# Fitting a nanobody to a UPAR/Ly6 domain

How can a binder cover an oily helix and neighbouring aromatic side chains while satisfying the charged and polar groups around them? That is the problem posed by this site on a UPAR/Ly6 domain-containing protein from Oncorhynchus. Every structure and outcome here is computed, not measured.

Target: VFVFCTGFLLFTVDCCGLRCNLCIGNGCRNTVETCRIDHDTCATVIFKYPLPISYFKRCMKMSAYMLLGSNKDIDAYCCTTNQCN

Starting nanobody: QVQLQESGGGLVQAGGSLRLSCAASGGTSSLNYMAWFRQAPGKAREFAAGIKLRTGSTDYEDSVKGRFTISRDNAKNTMYLQMNSLKPEDTAVYYCAAYQPPMDDDGDVIDVDVYWGKGTQVTVSS

In silico complex, binder last:
Amino acid sequence: VFVFCTGFLLFTVDCCGLRCNLCIGNGCRNTVETCRIDHDTCATVIFKYPLPISYFKRCMKMSAYMLLGSNKDIDAYCCTTNQCN
Amino acid sequence: QVQLQESGGGLVQAGGSLRLSCAASGGTSSLNYMAWFRQAPGKAREFAAGIKLRTGSTDYEDSVKGRFTISRDNAKNTMYLQMNSLKPEDTAVYYCAAYQPPMDDDGDVIDVDVYWGKGTQVTVSS
Repeated sequence: VFVFCTGFLLFTVDCCGLRCNLCIGNGCRNTVETCRIDHDTCATVIFKYPLPISYFKRCMKMSAYMLLGSNKDIDAYCCTTNQCN
Repeated sequence: QVQLQESGGGLVQAGGSLRLSCAASGGTSSLNYMAWFRQAPGKAREFAAGIKLRTGSTDYEDSVKGRFTISRDNAKNTMYLQMNSLKPEDTAVYYCAAYQPPMDDDGDVIDVDVYWGKGTQVTVSS
């Protein structure tokens, strides 16, 4: 029997990491992605200058979030609960 | 695939200077931005200086502005941090970091490739 995050979560939580909204680009609709073990935050990243994509939401490493946000052309936000972004 | 290697750290007396280097290798032509972060004992890692690789535009944390200068030698794929008028409070591990554009020219799925060096220790004695 495979252990899955849905329906079987009460038995174990080892197969389910942080879940974040996934949304890429203007007008996107949120879907949900389960983060890789090394992605410990849900991020929203907003670009202040014109690009094909002006923002995205997804799982992200905290260290990647910190680096992106240090560029003043980018606003980055993160949170650590399921689908908080 | 991009690897970053810091060098130039060490022990220096207050008022002195050091120049840190960050050599980038392995597929570096797509890097968009590079930065130095530092982590003092018992503190969170914090931004110190950054440089946009396309334009050369720089930015600095307020506490180092006027004392630190970030630059890049494009021919050598090397970023530098010139650190002058060093103070004991500048004691930290200094990390080089870089990322590639979060999105290709076609607007395809973003896979933000970020890279960090292992750090180099700077110790400023009083």

Numbering runs sequentially along each chain, not by an antibody scheme. Initially, the nanobody's Y33, F37, A97, Y99 and V114 surround target L67 on the helix, while its long CDR3 loop reaches target I24, F47 and F56. Each round changes the incumbent, the best nanobody so far.

## Round 1: Y to H at position 33, D to Y at position 105

True or false: these changes strengthen predicted binding.

Prediction: False; binding gets much weaker.

In CDR1, Y33 lies against target L67 and N71 and hydrogen-bonds to S70, whereas D105 in CDR3 has no lasting contact. The variant cannot be placed reliably. Losing the larger ring is a plausible cause, though not an isolated one.

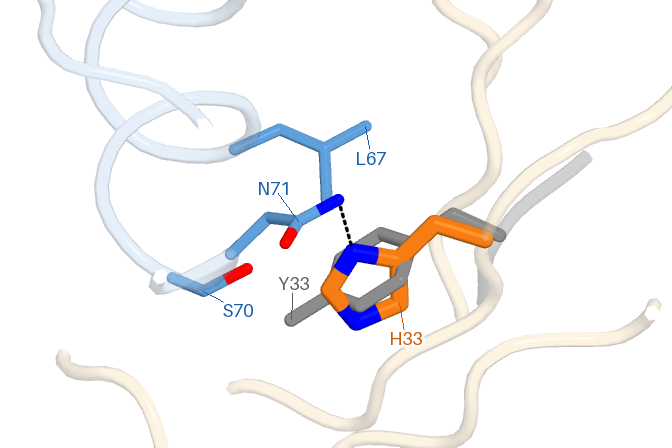
Y to H at position 33 beside target L67, S70 and N71, with the old side chain gray, the new orange and target residues blue. Only one of the repeated predictions is pictured each time, with dashes for its possible hydrogen bonds; the text counts only contacts that most of the models share.

## Round 2: K to R at position 52, V to D at position 114

Is this variant worth ordering: should it bind better or worse than the incumbent?

Prediction: Better; binding improves greatly.

In CDR2, R52 keeps lysine's salt bridge to target D73 and adds a hydrogen bond to N71. In CDR3, D114 trades valine's contact with target L67 for a salt bridge to K61 and hydrogen bonds to S63 and the A64 backbone. A carboxylate plausibly suits this polar end of the helix. Credit is shared, and both changes carry forward.

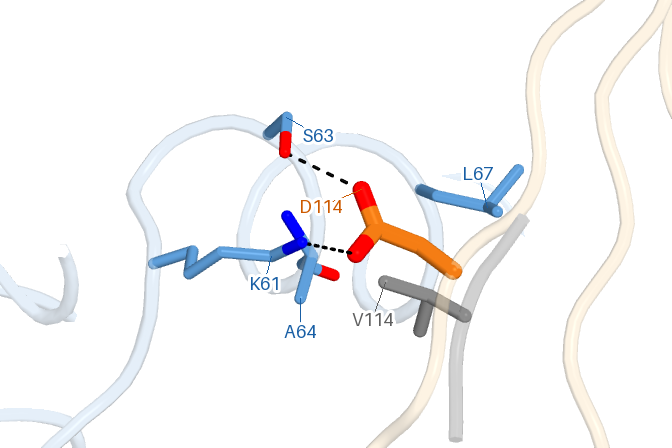
V to D at position 114, with target K61, S63, A64 and L67.

## Round 3: A to D at position 97, Y to W at position 99

If the incumbent acquires these changes, which way does predicted binding move?

Prediction: Sharply downward, most likely.

Both original CDR3 residues touch target L67, and Y99 also meets L68 and hydrogen-bonds to N71. No dependable pose emerges. Burying a charge against leucine could be costly, as could the bulkier ring.

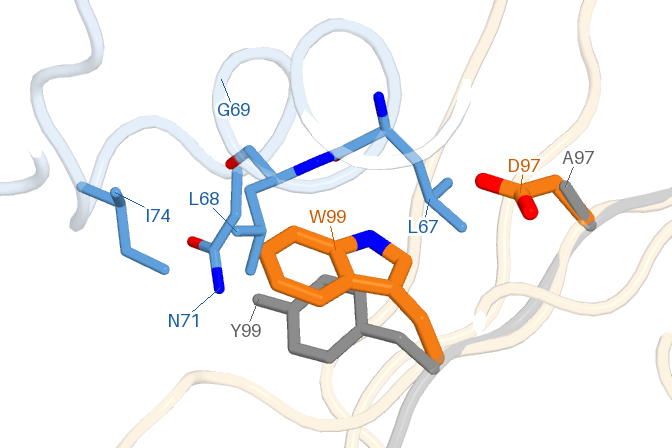
Y to W at position 99 and A to D at 97, overlaid on the earlier pose near target L67, L68 and N71.

## Round 4: D to W at position 59, A to V at position 97

Which is expected to bind more tightly, this variant or the incumbent?

Prediction: The incumbent, by far.

D59 in CDR2 hydrogen-bonds to the backbone of target K72, and A97 rests against L67. The variant's placement is uncertain. Tryptophan cannot accept that bond, and valine may crowd the leucine.

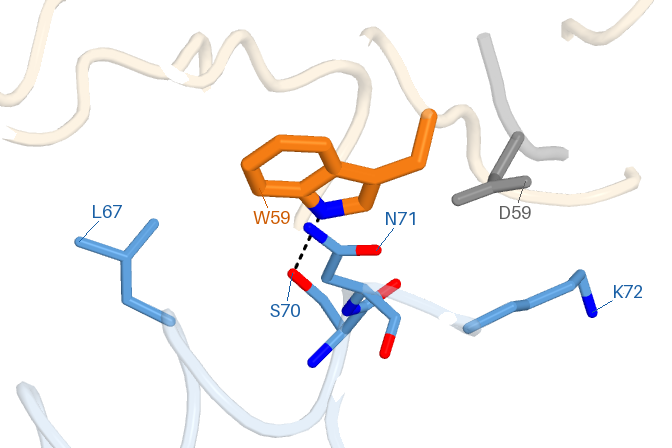
D to W at position 59, near target N71 and K72.

## Round 5: Y to H at position 33, A to G at position 97

Categorise the pair's predicted effect: affinity-enhancing, affinity-reducing or affinity-neutral.

Prediction: Strongly affinity-reducing.

H33 touches target S70 and N71 but lacks tyrosine's hydrogen bonds and its contact with L67. G97, without alanine's methyl, only grazes L67. Together they probably leave that leucine poorly covered.

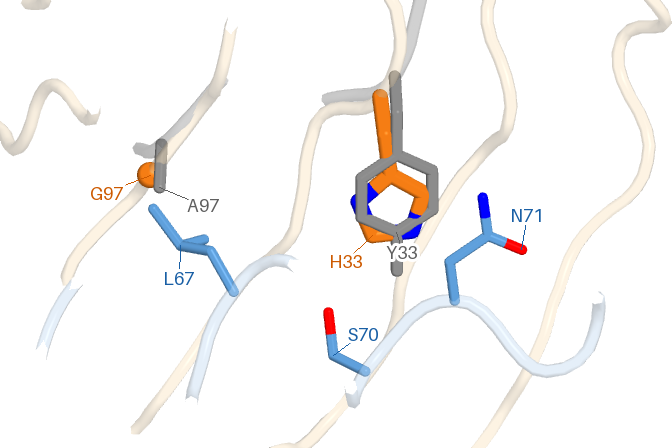
Y to H at position 33 and A to G at 97, around target L67, S70 and N71.

## Round 6: Y to N at position 33, A to L at position 98

True or false: these changes strengthen predicted binding.

Prediction: False; binding weakens greatly.

Asparagine removes the ring covering target L67 and N71, while leucine adds bulk where A98 in CDR3 only skims L67. With no trustworthy pose, either change could be responsible.

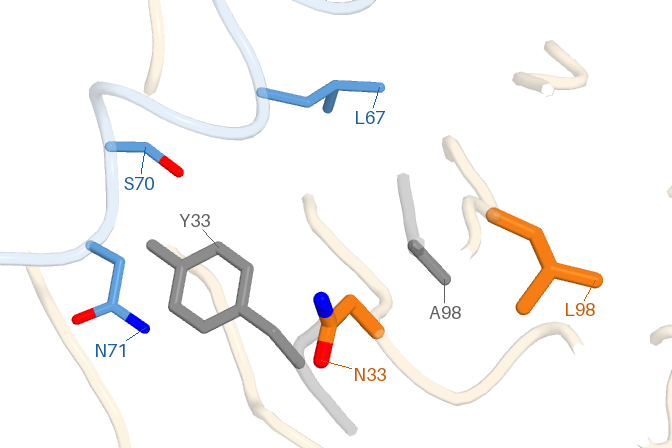
Y to N at position 33 and A to L at 98, with target L67, S70 and N71.

## Round 7: A to V at position 35, D to N at position 114

Before I order it, should this variant bind better or worse than the incumbent?

Prediction: Worse; binding drops steeply.

In CDR1, V35 hardly reaches target L67 and S70, just like alanine. N114 keeps the hydrogen bond to target S63 but loses the K61 salt bridge and the A64 backbone bond. Nanobody D111 also loses its salt bridge to target R58. Since asparagine resembles aspartate in shape, charge may matter here.

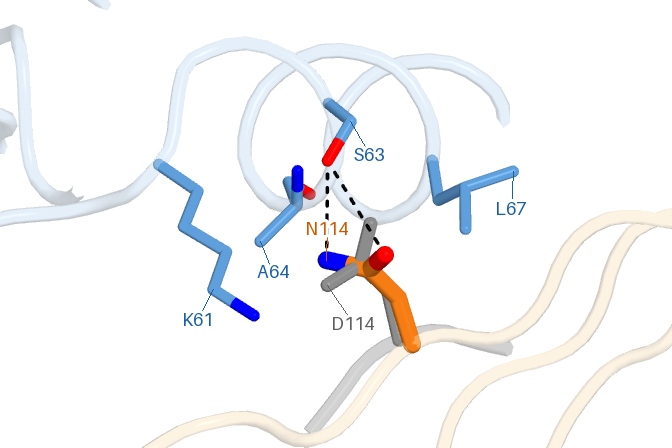
D to N at position 114, beside target K61, S63 and A64.

## Round 8: Y to W at position 33, P to Y at position 102

Suppose the incumbent takes these changes: where does predicted binding go?

Prediction: Upward, most likely.

W33 spreads across target L67, S70 and N71, hydrogen-bonding to S70 and the L67 backbone. In CDR3, Y102 gives up proline's contacts with target F47 and F56, while nanobody V109 gains a backbone hydrogen bond to target S54. The broad indole may suit the helix, or the loop may settle better. Both changes enter the incumbent.

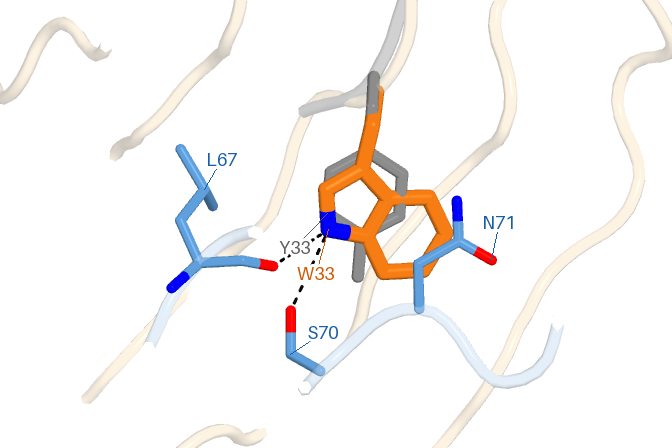
Y to W at position 33, against target L67, S70 and N71.

## Round 9: A to F at position 98, D to H at position 114

Compare this variant with the incumbent: which has the tighter predicted binding?

Prediction: The incumbent does, by a wide margin.

Despite its size, F98 still only brushes target L67. H114 keeps the S63 hydrogen bond but loses aspartate's K61 salt bridge and A64 backbone bond, again suggesting that this spot prefers an acid.

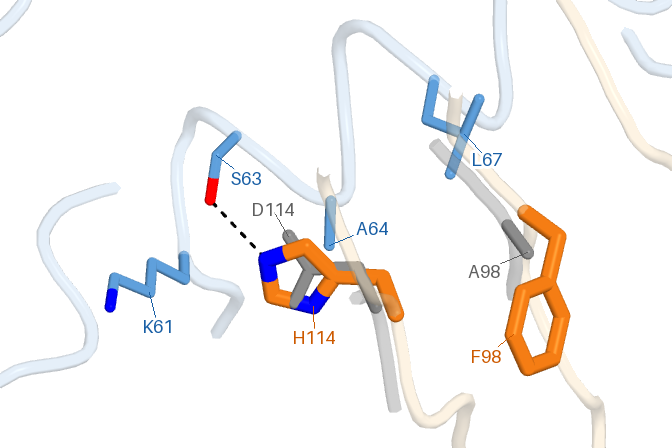
D to H at position 114 and A to F at 98, with target K61, S63, A64 and L67.

## Round 10: A to Y at position 35, V to L at position 109

Is this pair predicted to enhance affinity, reduce it or leave it alone?

Prediction: Affinity-reducing.

Y35 reaches further than alanine, hydrogen-bonding to target N71 and the L67 backbone. However, nanobody W33 loses L67 and its S70 hydrogen bond, meeting target K72 and D73 instead. L109 retains valine's contacts with target F47 and F56 but not its backbone bond to S54. The new contacts seem a poor trade for the old.

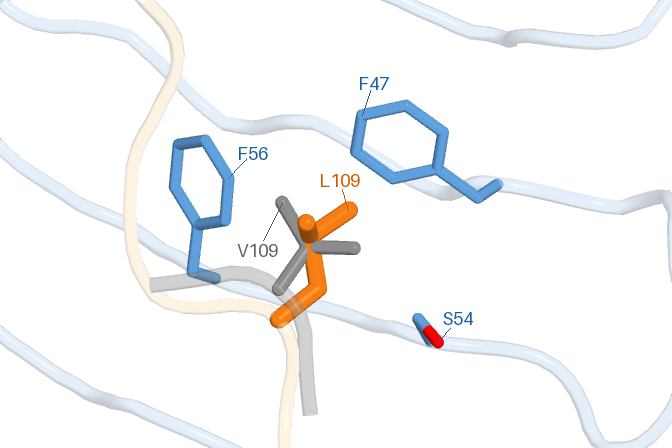
V to L at position 109, among target F47, S54 and F56.

## Round 11: A to K at position 35, D to E at position 59

True or false: these changes strengthen predicted binding.

Prediction: False; binding gets far weaker.

K35 hydrogen-bonds to target S70, N71 and the L67 backbone, while nanobody W33 loses its hold on L67, suggesting competition for space. The longer E59 still touches target K72 but misses aspartate's bond to its backbone.

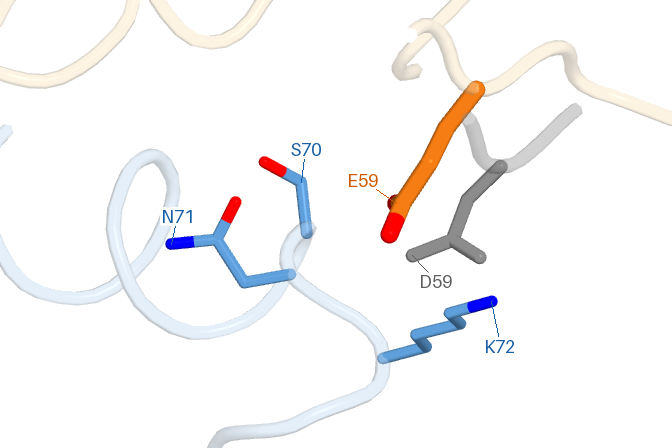
D to E at position 59, near target S70, N71 and K72.

## Round 12: D to S at position 59, D to E at position 114

If I order this variant, should I expect better or worse binding than the incumbent's?

Prediction: Worse; binding drops.

S59 scarcely reaches target K72 and loses the backbone bond. E114 preserves aspartate's contacts with target K61, S63 and A64, although nanobody W33 loses L67. The short serine may be responsible, or the longer acid may shift the fit.

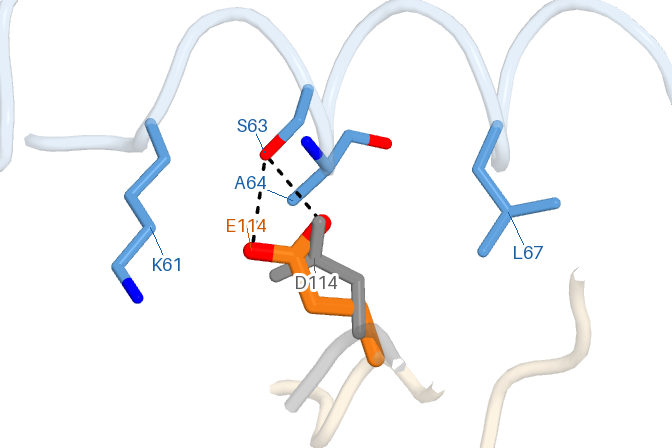
D to E at position 114, with target K61, S63 and A64.

## Round 13: D to R at position 59, Y to K at position 99

Imagine the incumbent with these changes: which direction does predicted binding take?

Prediction: Far downward, most likely.

No convincing pose is found, so any explanation is tentative. Arginine puts positive charge where D59 meets target K72. Lysine brings charge where Y99 lies among the nonpolar target residues F47, L67, L68 and I74.

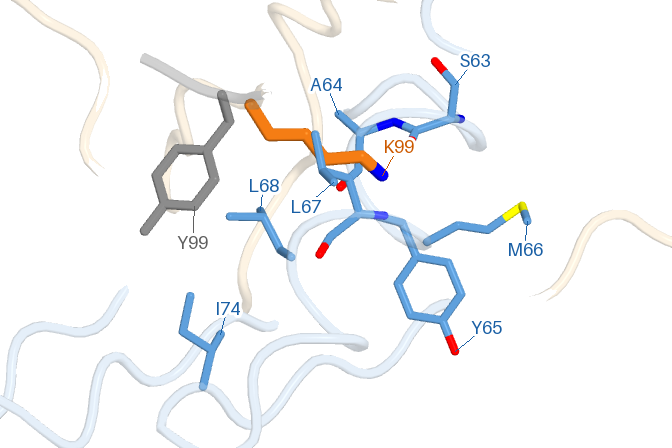
Y to K at position 99, overlaid on the earlier pose near target L67, L68 and I74.

## Round 14: A to I at position 35, D to Q at position 59

Of this variant and the incumbent, which should bind more tightly?

Prediction: The incumbent, by a long way.

Q59 keeps the bond to the target K72 backbone and adds one to N71, but lacks aspartate's charge. I35 makes little contact itself, and nanobody W33 loses its packing against target L67 and S70. Bulk at position 35 may again disturb the tryptophan.

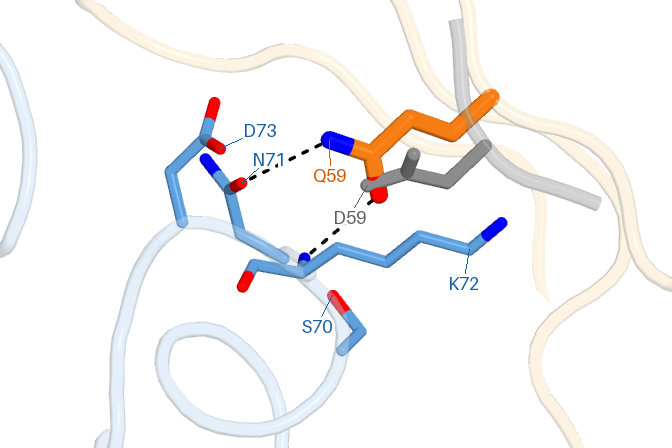
D to Q at position 59, beside target N71, K72 and D73.

## Round 15: D to E at position 59, D to Y at position 114

Classify these changes by predicted affinity: enhancing, reducing or neutral.

Prediction: Strongly affinity-reducing.

This time E59 forms a salt bridge with target K72, though it again misses the backbone. Y114 leans on target K61 and A64 without aspartate's salt bridge or hydrogen bonds. Packing apparently cannot replace that polar network.

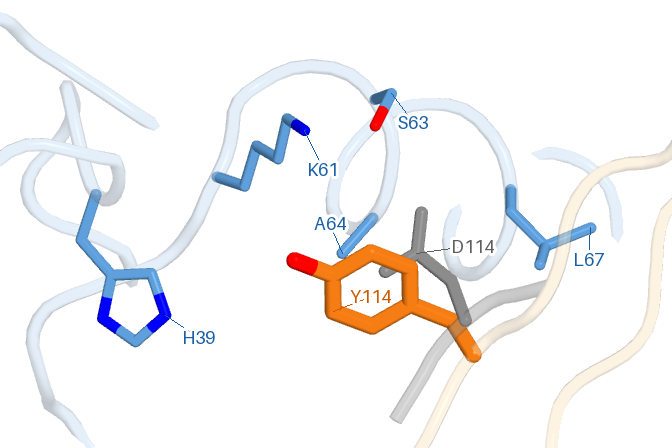
D to Y at position 114, near target K61, S63 and A64.

## Round 16: Y to L at position 99, D to R at position 108

True or false: these changes strengthen predicted binding.

Prediction: True, binding improves.

L99 keeps tyrosine's contacts with target L67 and L68 but releases I74 and F47, the latter now meeting nanobody V112. In CDR3, R108 rests on target P52, whereas aspartate only grazes I24, G25 and S54. A compact nonpolar residue plausibly suits the helix leucines, although arginine may contribute too. Both changes join the incumbent.

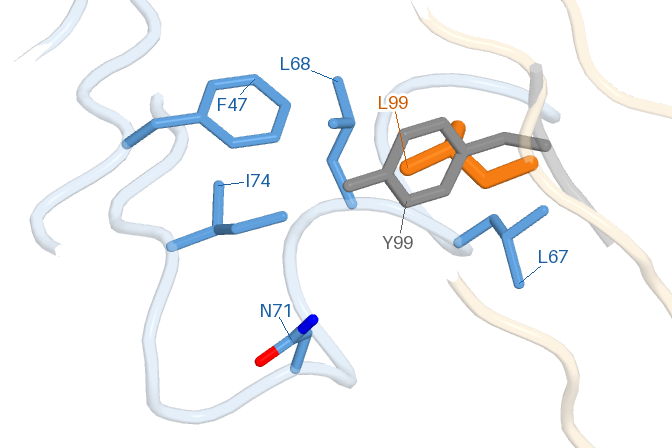
Y to L at position 99, with target F47, L67, L68 and I74.

## Round 17: N to H at position 32, D to P at position 111

Would ordering this variant get me better or worse predicted binding than the incumbent's?

Prediction: Worse; binding falls sharply.

N32 in CDR1 is marginally in contact with target F47, and H32 finds no stable partner. P111 forfeits aspartate's salt bridge to target R58, and nanobody V109 loses its backbone bond to target S54. Proline may distort this stretch of CDR3 as well as remove its charge.

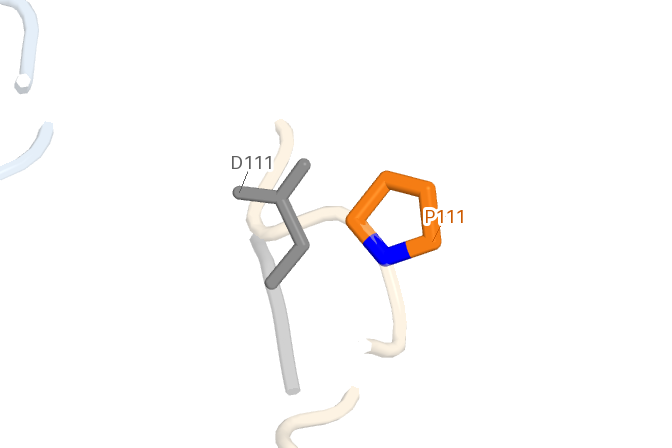
D to P at position 111, with the old binder overlaid on the new pose and no target residue near enough to draw.

## Round 18: W to S at position 33, D to V at position 113

Were the incumbent to acquire these changes, how would predicted binding move?

Prediction: Steeply downward, most likely.

The variant has no reliable placement. D113 in CDR3 has no persistent contact to lose, so suspicion falls on serine, probably too small to replace tryptophan across target L67, S70 and N71.

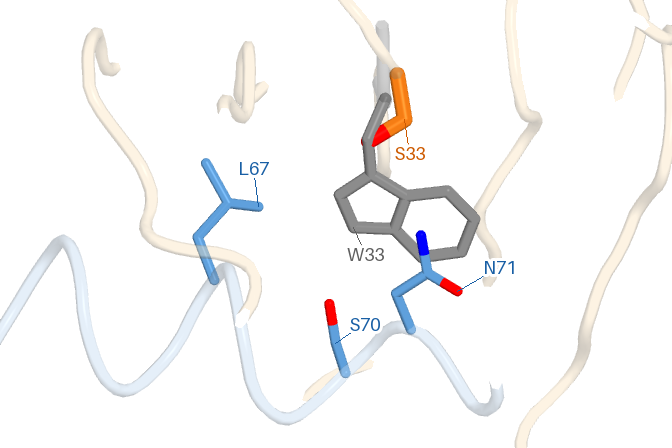
W to S at position 33, overlaid on the earlier pose beside target L67, S70 and N71.

## Round 19: R to Y at position 108, I to F at position 110

Which is modelled to bind more tightly, this variant or the incumbent?

Prediction: Neither; they look equivalent.

Y108 keeps arginine's contact with target P52 and adds I53. F110, like isoleucine, sits against target I24 and bonds through its backbone to R58. With so much preserved, both positions appear tolerant. The incumbent stays.

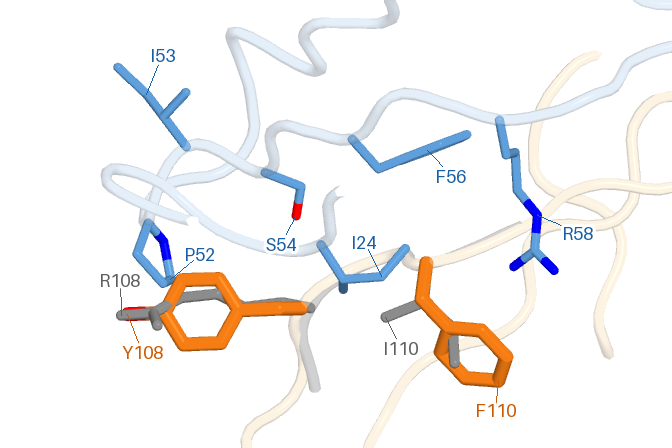
I to F at position 110 and R to Y at 108, with target I24, P52, I53 and R58.

## The resulting design

The best design comes from round 16 and is predicted to bind far better than the start, with a confidently modelled interface. It carries W33, R52, L99, Y102, R108 and D114.

Final nanobody: QVQLQESGGGLVQAGGSLRLSCAASGGTSSLNWMAWFRQAPGKAREFAAGIRLRTGSTDYEDSVKGRFTISRDNAKNTMYLQMNSLKPEDTAVYYCAALQPYMDDDGRVIDVDDYWGKGTQVTVSS

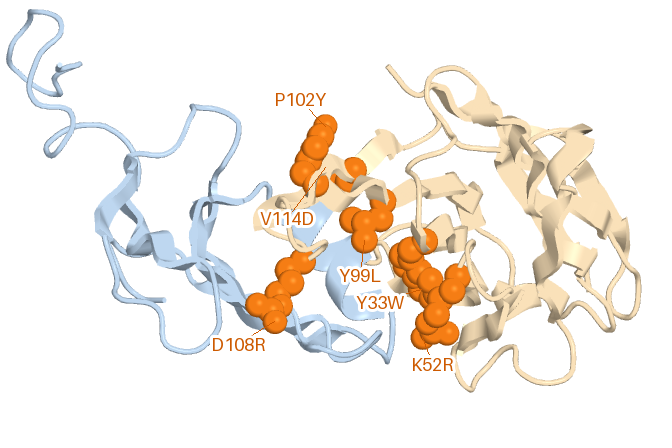
The whole final complex, with the target pale blue, the binder pale orange and side chains differing from the start as orange spheres.

## What this target wants

Because changes come in pairs, single-position preferences are inferences. The predictions favor nonpolar cover for target L67 and L68: a large aromatic at nanobody position 33, leucine at 99 and alanine at 97, supported by framework F37.

Around that core, they favor nanobody R52 facing target D73, D59 by K72, D111 paired with R58, and D114 engaging K61, S63 and A64. Nanobody positions 109, 110 and 112 supply nonpolar side chains for target I24, F47 and F56, with backbone bonds from 109 and 110 to target S54 and R58. Positions 108 and 110 seem to accept aromatics without gain.

The predictions argue against smaller polar residues at nanobody position 33, anything larger than alanine at 35 or 98, charge at 97 or 99, proline at 111, and replacing aspartate at 59 or 114.